The target is ribonuclease VapC, from a bacterium of the Terrabacteria group; proteins of this family are the RNA-cutting toxins of toxin–antitoxin pairs. The site is a patch of helices and connecting loops, with both charged and hydrophobic side chains.

Target sequence: MSNYICLDTSVLVKFLTGEEGSDKATALLQRVIRNRQLIVLPAFAWAEVGSVLRKKRRRGELAVQEADDLWLEFRQFPGVEYLGDDVIMDRAWKISRYFDLPTLYDAAFMAVAEVVAERTGEECEYWTADGKLVNILGGKRKYVKLLGT

The binder is an antibody Fv, and it starts as: VH: DVQLQESGPSLVKPSQTLSLTCSVTGDLSGFNRLSWIRKFPGNRLEYMGYVSLIGLTYYNPSLKSRISITRDTSKNQYYLDLNSVTTEDTATYYCANMRLGYWGQGTLVTVSA VL: DIVLTQSPATLSVTPGNSVSLSCRASQSIGKFLHWYQQKSHESPRLLIKAASTRVSGIPSRFSGSGSGTDFTLSINSVETEDFGMYFCQQYETYPRTFGGGTKLEIK

Folding the sequences together gives this model.
Amino acid sequence: MSNYICLDTSVLVKFLTGEEGSDKATALLQRVIRNRQLIVLPAFAWAEVGSVLRKKRRRGELAVQEADDLWLEFRQFPGVEYLGDDVIMDRAWKISRYFDLPTLYDAAFMAVAEVVAERTGEECEYWTADGKLVNILGGKRKYVKLLGT
Amino acid sequence: DVQLQESGPSLVKPSQTLSLTCSVTGDLSGFNRLSWIRKFPGNRLEYMGYVSLIGLTYYNPSLKSRISITRDTSKNQYYLDLNSVTTEDTATYYCANMRLGYWGQGTLVTVSA
Amino acid sequence: DIVLTQSPATLSVTPGNSVSLSCRASQSIGKFLHWYQQKSHESPRLLIKAASTRVSGIPSRFSGSGSGTDFTLSINSVETEDFGMYFCQQYETYPRTFGGGTKLEIK
């Protein structure tokens, strides 16, 4: 059992909001908590989660106190560590170029998972709800897992 | 199907702590928060607070830090403690998941000398 | 705190007739209002969420409408099983608050 896991913003938001697919995200997060896994994320990830919650509030999908609750719950989530050093940035660039990704955001999550695995000698899975990303990867990164499969 | 069941004493003396347990069984998909609500004589309802899957709590300010809501995830049990009760705390106490709309049957607690 | 005022307090109706129950909020709560039914010795039952969305398994004779400060629960062709207490609950801001209830009783 690895001590580390990387979770995409889409997975975190599904857990927080209870939208479609949230039962699987809840089960995954229950496993993470039960096993005391450290959640490793890119340094910008908190802003990405917060922005999704703000957009949902602005569109009237969340009540004021729902958005406030979810933001507080996210910030209080146990065992979260943010990474953003030069090795991570360089790896994200290389991943983006290899798969010809349009931005660095997905690649940054993948880079965190790869670098953590290299530094610790333990597998670090990266869980995402983005089926398009998984298709682009073509099975060439086995640590990438699609939520709901 | 999710089932919620409150348990605890039906009579508590003034100045004591009211302690209740909510046991949750069945399909827990999407069950990430447990709330406590009470109904006073005369049908007035008051939201007391919640505890989340990760242990985050919210308490109604009206309870002035007398309230504590905790959980034991290994037992799927949730606990309410209300300190320093008075006869005005006599009510039917419910546990509920507000998002899914599931409520327990309620338990009447009488605070009396 | 947001005060929810329900009217009437008691509504007497002959089965087969239709009724409307009112819930008014002291400030705008958007659509973030639930309607519950509670019969004697039973758990509260969620009927309508988010002002107008009927919960799965709730009969189609129940409907909700409104937004902002004025909300209505409508029951078309009341059945004998519908008698009991009805209350609204807002979740726009904390603390969550409930209306005082409307008792629906047989005429």

Binder residues carry the prefix H: or L: for the heavy or light chain, while target residues have none. Numbering runs sequentially along each chain. Every structure and binding outcome here comes from a prediction model, and nothing has been measured. Each candidate is made from the best design so far, the incumbent, and compared with it.

The first candidate, L:Y91K/E92T/T93N/R96V, is predicted to underperform the starting design. These changes rewrite much of CDR-L3, removing an aromatic ring and rearranging the charges. The model cannot place either antibody reliably on the target, so there are no trustworthy contacts to explain the result. The starting design remains the incumbent.

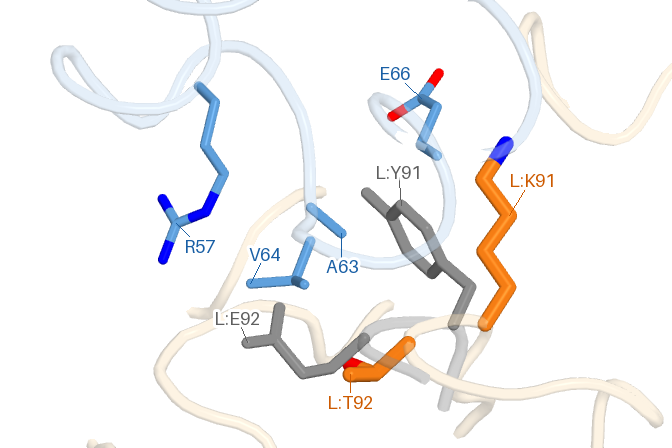
L:E92T and L:Y91K near target Arg57, Ala63, Val64 and Glu66, with old side chains in gray, new ones in orange and target residues in blue. In every panel, a dashed line is a polar contact in that particular model; the text follows the consensus of the predictions, so the two can differ.

The predicted consequence of L:E92L is weakened binding. This swaps an acid in CDR-L3 for a hydrophobic side chain, but the pose is still uncertain and offers no explanation. L:Glu92 stays.

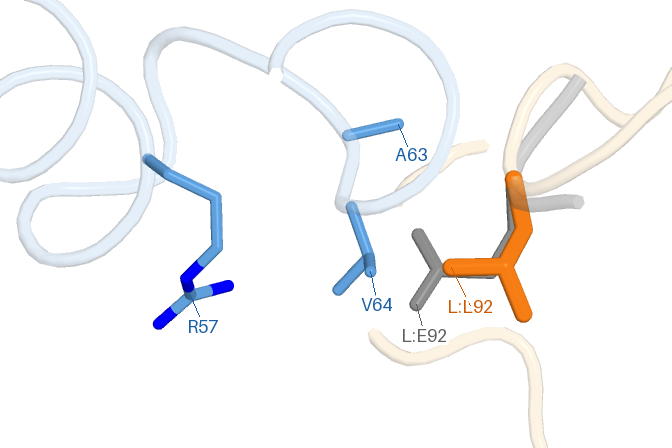
L:E92L with target Arg57, Ala63 and Val64.

With L:R96N, predicted binding goes up sharply. The antibody now has a credible pose, in which L:Asn96 of CDR-L3 hydrogen-bonds to Gln65. A short, neutral amide is a natural partner for glutamine, and it may fit where the long, charged arginine does not. The first candidate also removes this arginine, but its valine cannot make such a bond and comes with other changes. L:R96N becomes the incumbent.

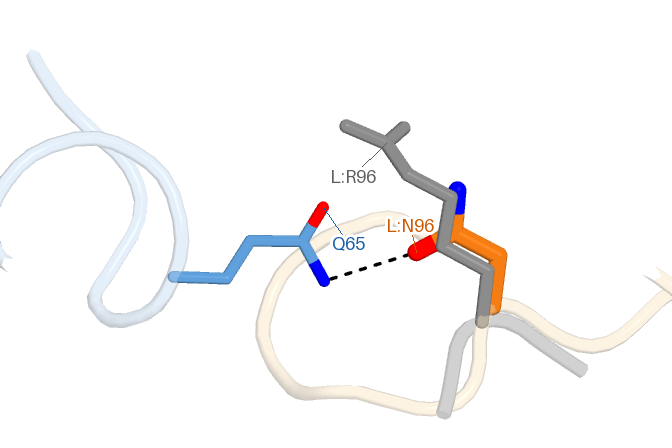
L:R96N with target Gln65.

H:S52T/L:Y94V is likely a poorer binder than the incumbent. In CDR-L3, L:Tyr94 rests against Gln65 and Asp69 and hydrogen-bonds to the latter; valine reaches only Gln65. H:Tyr50 also loses Asp69, and H:Arg99 loses its bond to the Thr17 backbone. In CDR-H2, H:Thr52 meets Glu73, where serine has no steady contact. Leaving Asp69 short of partners is a plausible cost, though the changes cannot be separated. Neither is kept.

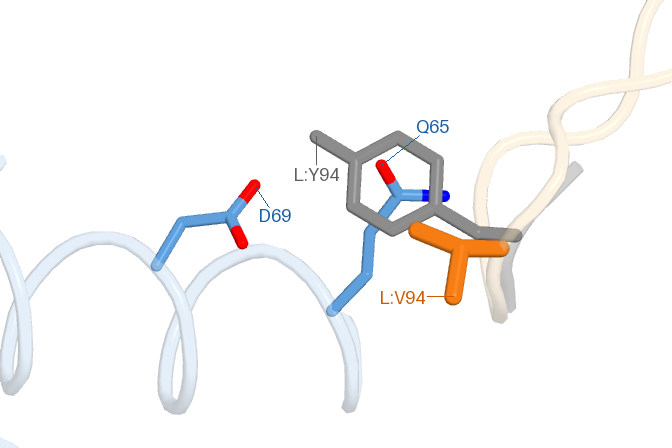
L:Y94V with target Gln65 and Asp69.

Benchmarked against the incumbent, H:N32L ranks about equally for predicted binding. H:Asn32, in CDR-H1, has no consistent partner in this design. Leucine settles against Phe15, and H:Leu53 gains Ile33, but H:Arg99 gives up its Leu16 backbone bond and its contact with Gly18. The gains and losses appear to cancel, and the asparagine stays.

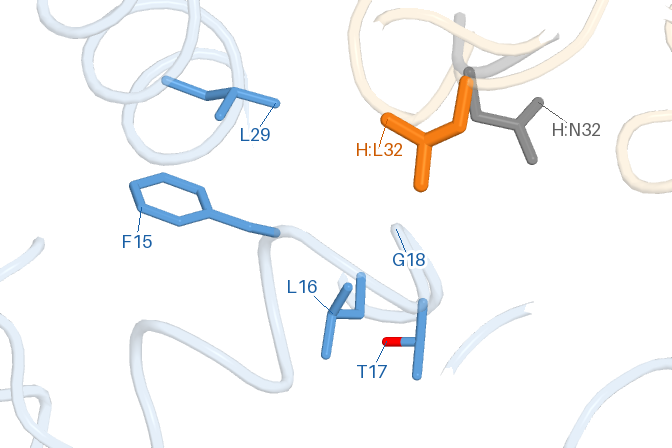
H:N32L with target Phe15, Leu16, Thr17, Gly18 and Leu29.

Computationally, H:L28Q/L:Y94W binds less well than the incumbent. CDR-H1 position 28 only grazes Gln30 with either side chain. Tryptophan at L:94 keeps the Gln65 contact but, like valine, loses Asp69. H:Tyr58 takes over from H:Tyr50 against Asp69, and H:Tyr50 bonds to Gln65, while the backbones of L:Tyr91 and L:Thr93 lose their bonds to that glutamine. A large ring seems to be no substitute for a polar link to Asp69. The incumbent stands.

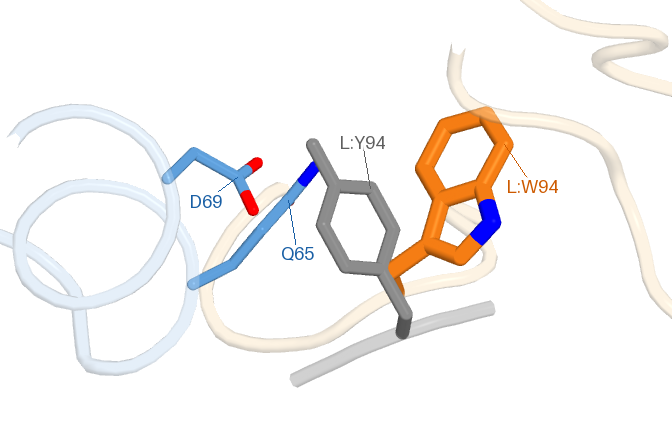
L:Y94W with target Gln65 and Asp69.

H:S29N/L56F is predicted to run level with the incumbent. In CDR-H1, H:Asn29 keeps serine's contact with Asp23 and adds a bond to its backbone. In CDR-H2, H:Leu56 lies against Leu72 and Glu73, and the larger phenylalanine extends to Asp69 and Gln76 as well. H:Ser52 gains a bond to Glu73, while H:Arg99 trades its backbone bonds with Leu16 and Thr17 for one with Gly18. The broader coverage brings no clear benefit, and the changes are dropped.

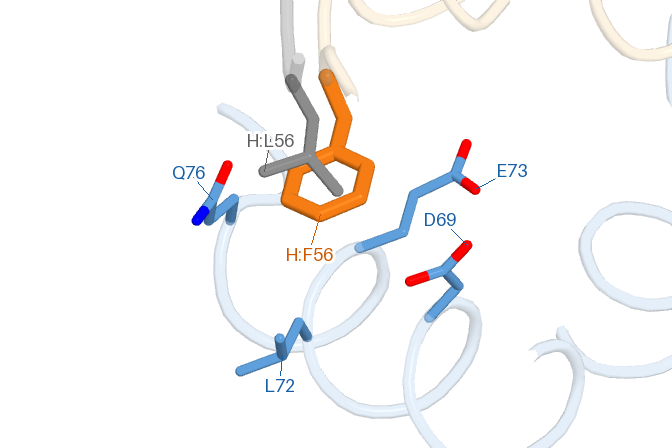
H:L56F with target Asp69, Leu72, Glu73 and Gln76.

For H:L56I/L:Y94K, the predicted result is strengthened binding. H:Ile56 keeps Leu72 and Glu73 and adds Gln76. L:Lys94 still lies along Gln65, and it replaces tyrosine's hydrogen bond to Asp69 with a salt bridge. Lysine suits this spot, with a hydrocarbon stem for the glutamine and a positive tip for the acid.

H:Tyr50 loses Asp69 here too, so that loss alone need not hurt. The pattern suggests that L:94 should engage Asp69 directly, although H:Ile56 may share the credit. Both changes enter the incumbent.

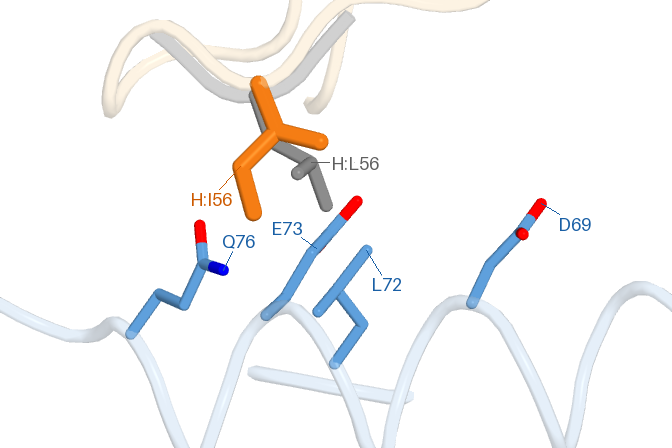
H:L56I with target Asp69, Leu72, Glu73 and Gln76.

With H:L28P/F31L/S52T/R99I, predicted binding goes up. In CDR-H3, H:Arg99 contacts Thr17 and bonds to the backbone of Leu16 and Thr17, whereas isoleucine lies against Glu19. H:Asn32 now meets Phe15 and hydrogen-bonds to the backbone of Phe15 and Leu16, perhaps using room the arginine vacates. H:Thr52 both touches and hydrogen-bonds to Glu73.

The CDR-H1 changes do little directly: H:Pro28 gives up leucine's faint contacts with Thr26 and Gln30, and H:Leu31 just brushes Thr26. There are losses too, as H:Arg33 parts from its salt bridge with Asp69, H:Ile56 from Leu72 and L:Phe32 from Glu61. No single change can claim the gain, and all four are carried forward.

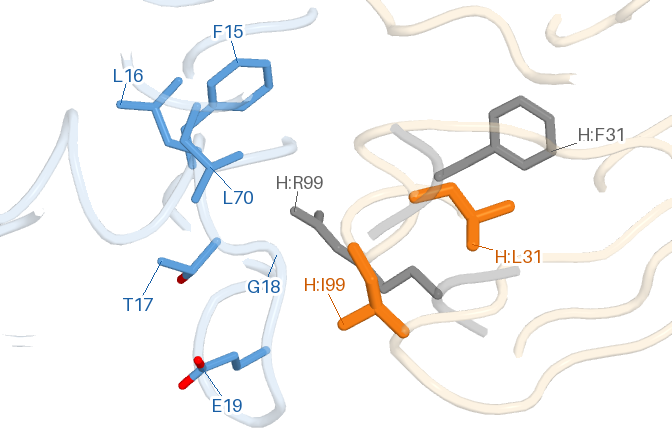
H:R99I and H:F31L with target Phe15, Leu16, Thr17, Gly18, Glu19 and Leu70.

H:N32G/L100G is likely a far poorer binder than the incumbent. Glycine at H:32 forfeits the backbone bonds and the Phe15 contact, leaving only a slight touch on Thr26. In CDR-H3, H:Leu100 lies against Glu19 and Glu20, and glycine holds neither. H:Ile56 regains Leu72, but stripping these side chains probably costs much more, and glycines may also loosen the loops. The candidate is set aside.

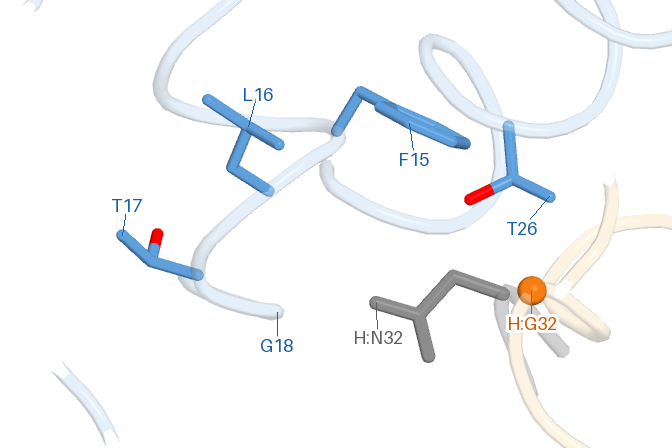
H:N32G with target Phe15, Leu16, Thr17, Gly18 and Thr26.

Benchmarked against the current incumbent, H:N32L ranks far lower for predicted binding. Leucine contacts Phe15 and Thr26, but its side chain cannot hydrogen-bond to the target backbone, and H:Leu100 slips off Glu19 and Glu20. New salt bridges from H:Arg33 to Asp69 and from L:Glu92 to Arg57 do not compensate, nor does L:Tyr91 reaching Ala63.

The same change is neutral in the earlier design, where H:Asn32 has no steady partner. Its cost seems to depend on the job the surrounding residues allow the asparagine to do. H:Asn32 stays.

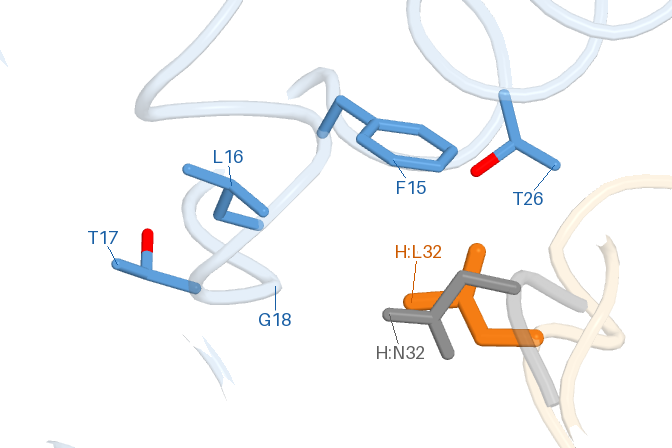
H:N32L with target Phe15, Leu16, Thr17, Gly18 and Thr26.

Computationally, H:L100K binds unfavorably compared with the incumbent. A lysine looks well matched to this acidic stretch, and it does form a salt bridge with Asp23. However, it abandons leucine's contacts with Glu19 and Glu20. Glutamates have hydrocarbon stems, and covering them may be worth more here than a charge pair competing with water. The leucine is retained.

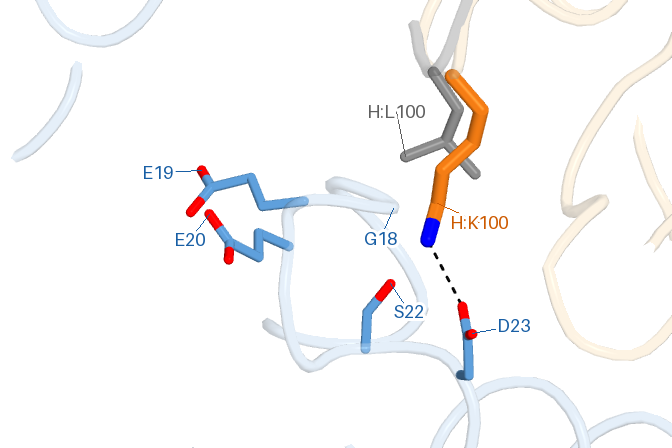
H:L100K with target Gly18, Glu19, Glu20, Ser22 and Asp23.

H:G30L/I99T is predicted to outperform the incumbent. H:Thr99 keeps isoleucine's contact with Glu19 using a smaller, more polar side chain. In CDR-H1, H:Gly30 skims Thr26, and its leucine replacement has no steady target contact. The gains appear elsewhere: H:Pro28 meets Ala27, H:Ile54 meets Ile33, and H:Asn32 meets Gly18 while giving up its Leu16 bond. The loops may be seating better, but the contacts do not show which change is responsible. Both join the incumbent.

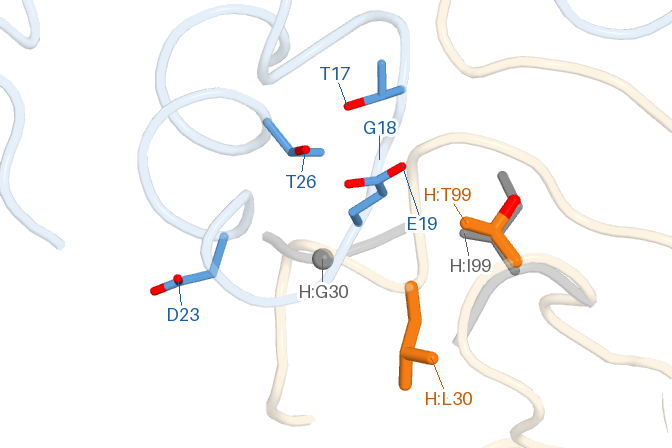
H:I99T and H:G30L with target Thr17, Gly18, Glu19, Asp23 and Thr26.

The predicted consequence of H:N32H/T99R is greatly weakened binding. H:His32 keeps the Phe15 backbone bond, adds one to Leu16, and contacts Phe15 in place of Gly18. H:Arg99 leaves Glu19 to bond with the Thr17 backbone and form a salt bridge with Glu66. Elsewhere, H:Thr52 loses its bond to Glu73. These contacts do not account for so large a drop, though two bulkier residues might crowd the same stretch of target. Neither change is kept.

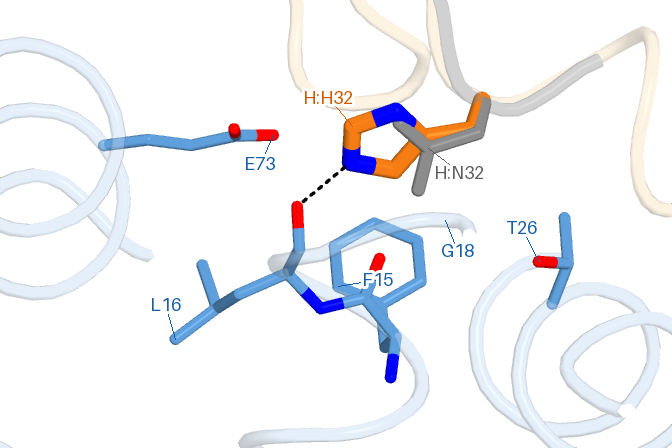
H:N32H with target Phe15, Leu16, Gly18, Thr26 and Glu73.

The best design overall is therefore the H:G30L/I99T candidate. Relative to the start it carries H:L28P/G30L/F31L/S52T/L56I/R99T and L:Y94K/R96N. It has far better predicted binding and a confidently modelled interface.

Final sequence: VH: DVQLQESGPSLVKPSQTLSLTCSVTGDPSLLNRLSWIRKFPGNRLEYMGYVTLIGITYYNPSLKSRISITRDTSKNQYYLDLNSVTTEDTATYYCANMTLGYWGQGTLVTVSA VL: DIVLTQSPATLSVTPGNSVSLSCRASQSIGKFLHWYQQKSHESPRLLIKAASTRVSGIPSRFSGSGSGTDFTLSINSVETEDFGMYFCQQYETKPNTFGGGTKLEIK

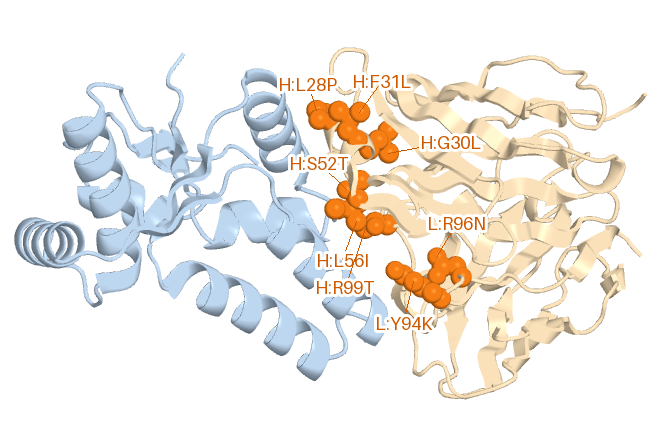
The whole final complex, with the target in pale blue, the binder in pale orange and side chains that differ from the start as orange spheres.

What the predictions favor on the light chain is polar chemistry around Gln65 and Asp69. L:Asn96 gives the clearest single gain, although its Gln65 bond is not among the final contacts. There, Gln65 is held by the L:Tyr91 backbone and by L:Lys94, which also pairs with Asp69. L:Lys31 and L:Phe32 cover the loop from Gly60 to Ala63.

On the heavy chain, they favor asparagine at H:32 to bond with the Phe15 backbone, a compact residue such as threonine at H:99, and leucine at H:100 against Glu19 and Glu20. H:Thr52 and H:Arg33 supply polar partners for Glu73, with H:Ile56 alongside. Hydrophobic H:Leu53 and H:Ile54 together cover Phe15, Ile33, Phe77 and Pro78. H:Pro28 and H:Ser29 sit against Asp23, and framework residues H:Thr73 and H:Asn76 bond to Gln30 and Arg34, though those framework positions are never varied.

The predictions argue against replacing H:Asn32 once it engages the backbone, against lysine at H:100, and against side chains at L:94 that miss Asp69. Glycines at H:32 and H:100 together also fare poorly, as does histidine at H:32 with arginine at H:99. Although this surface is rich in acids, a new salt bridge is no guarantee of better predicted binding, especially when it displaces a close-fitting contact.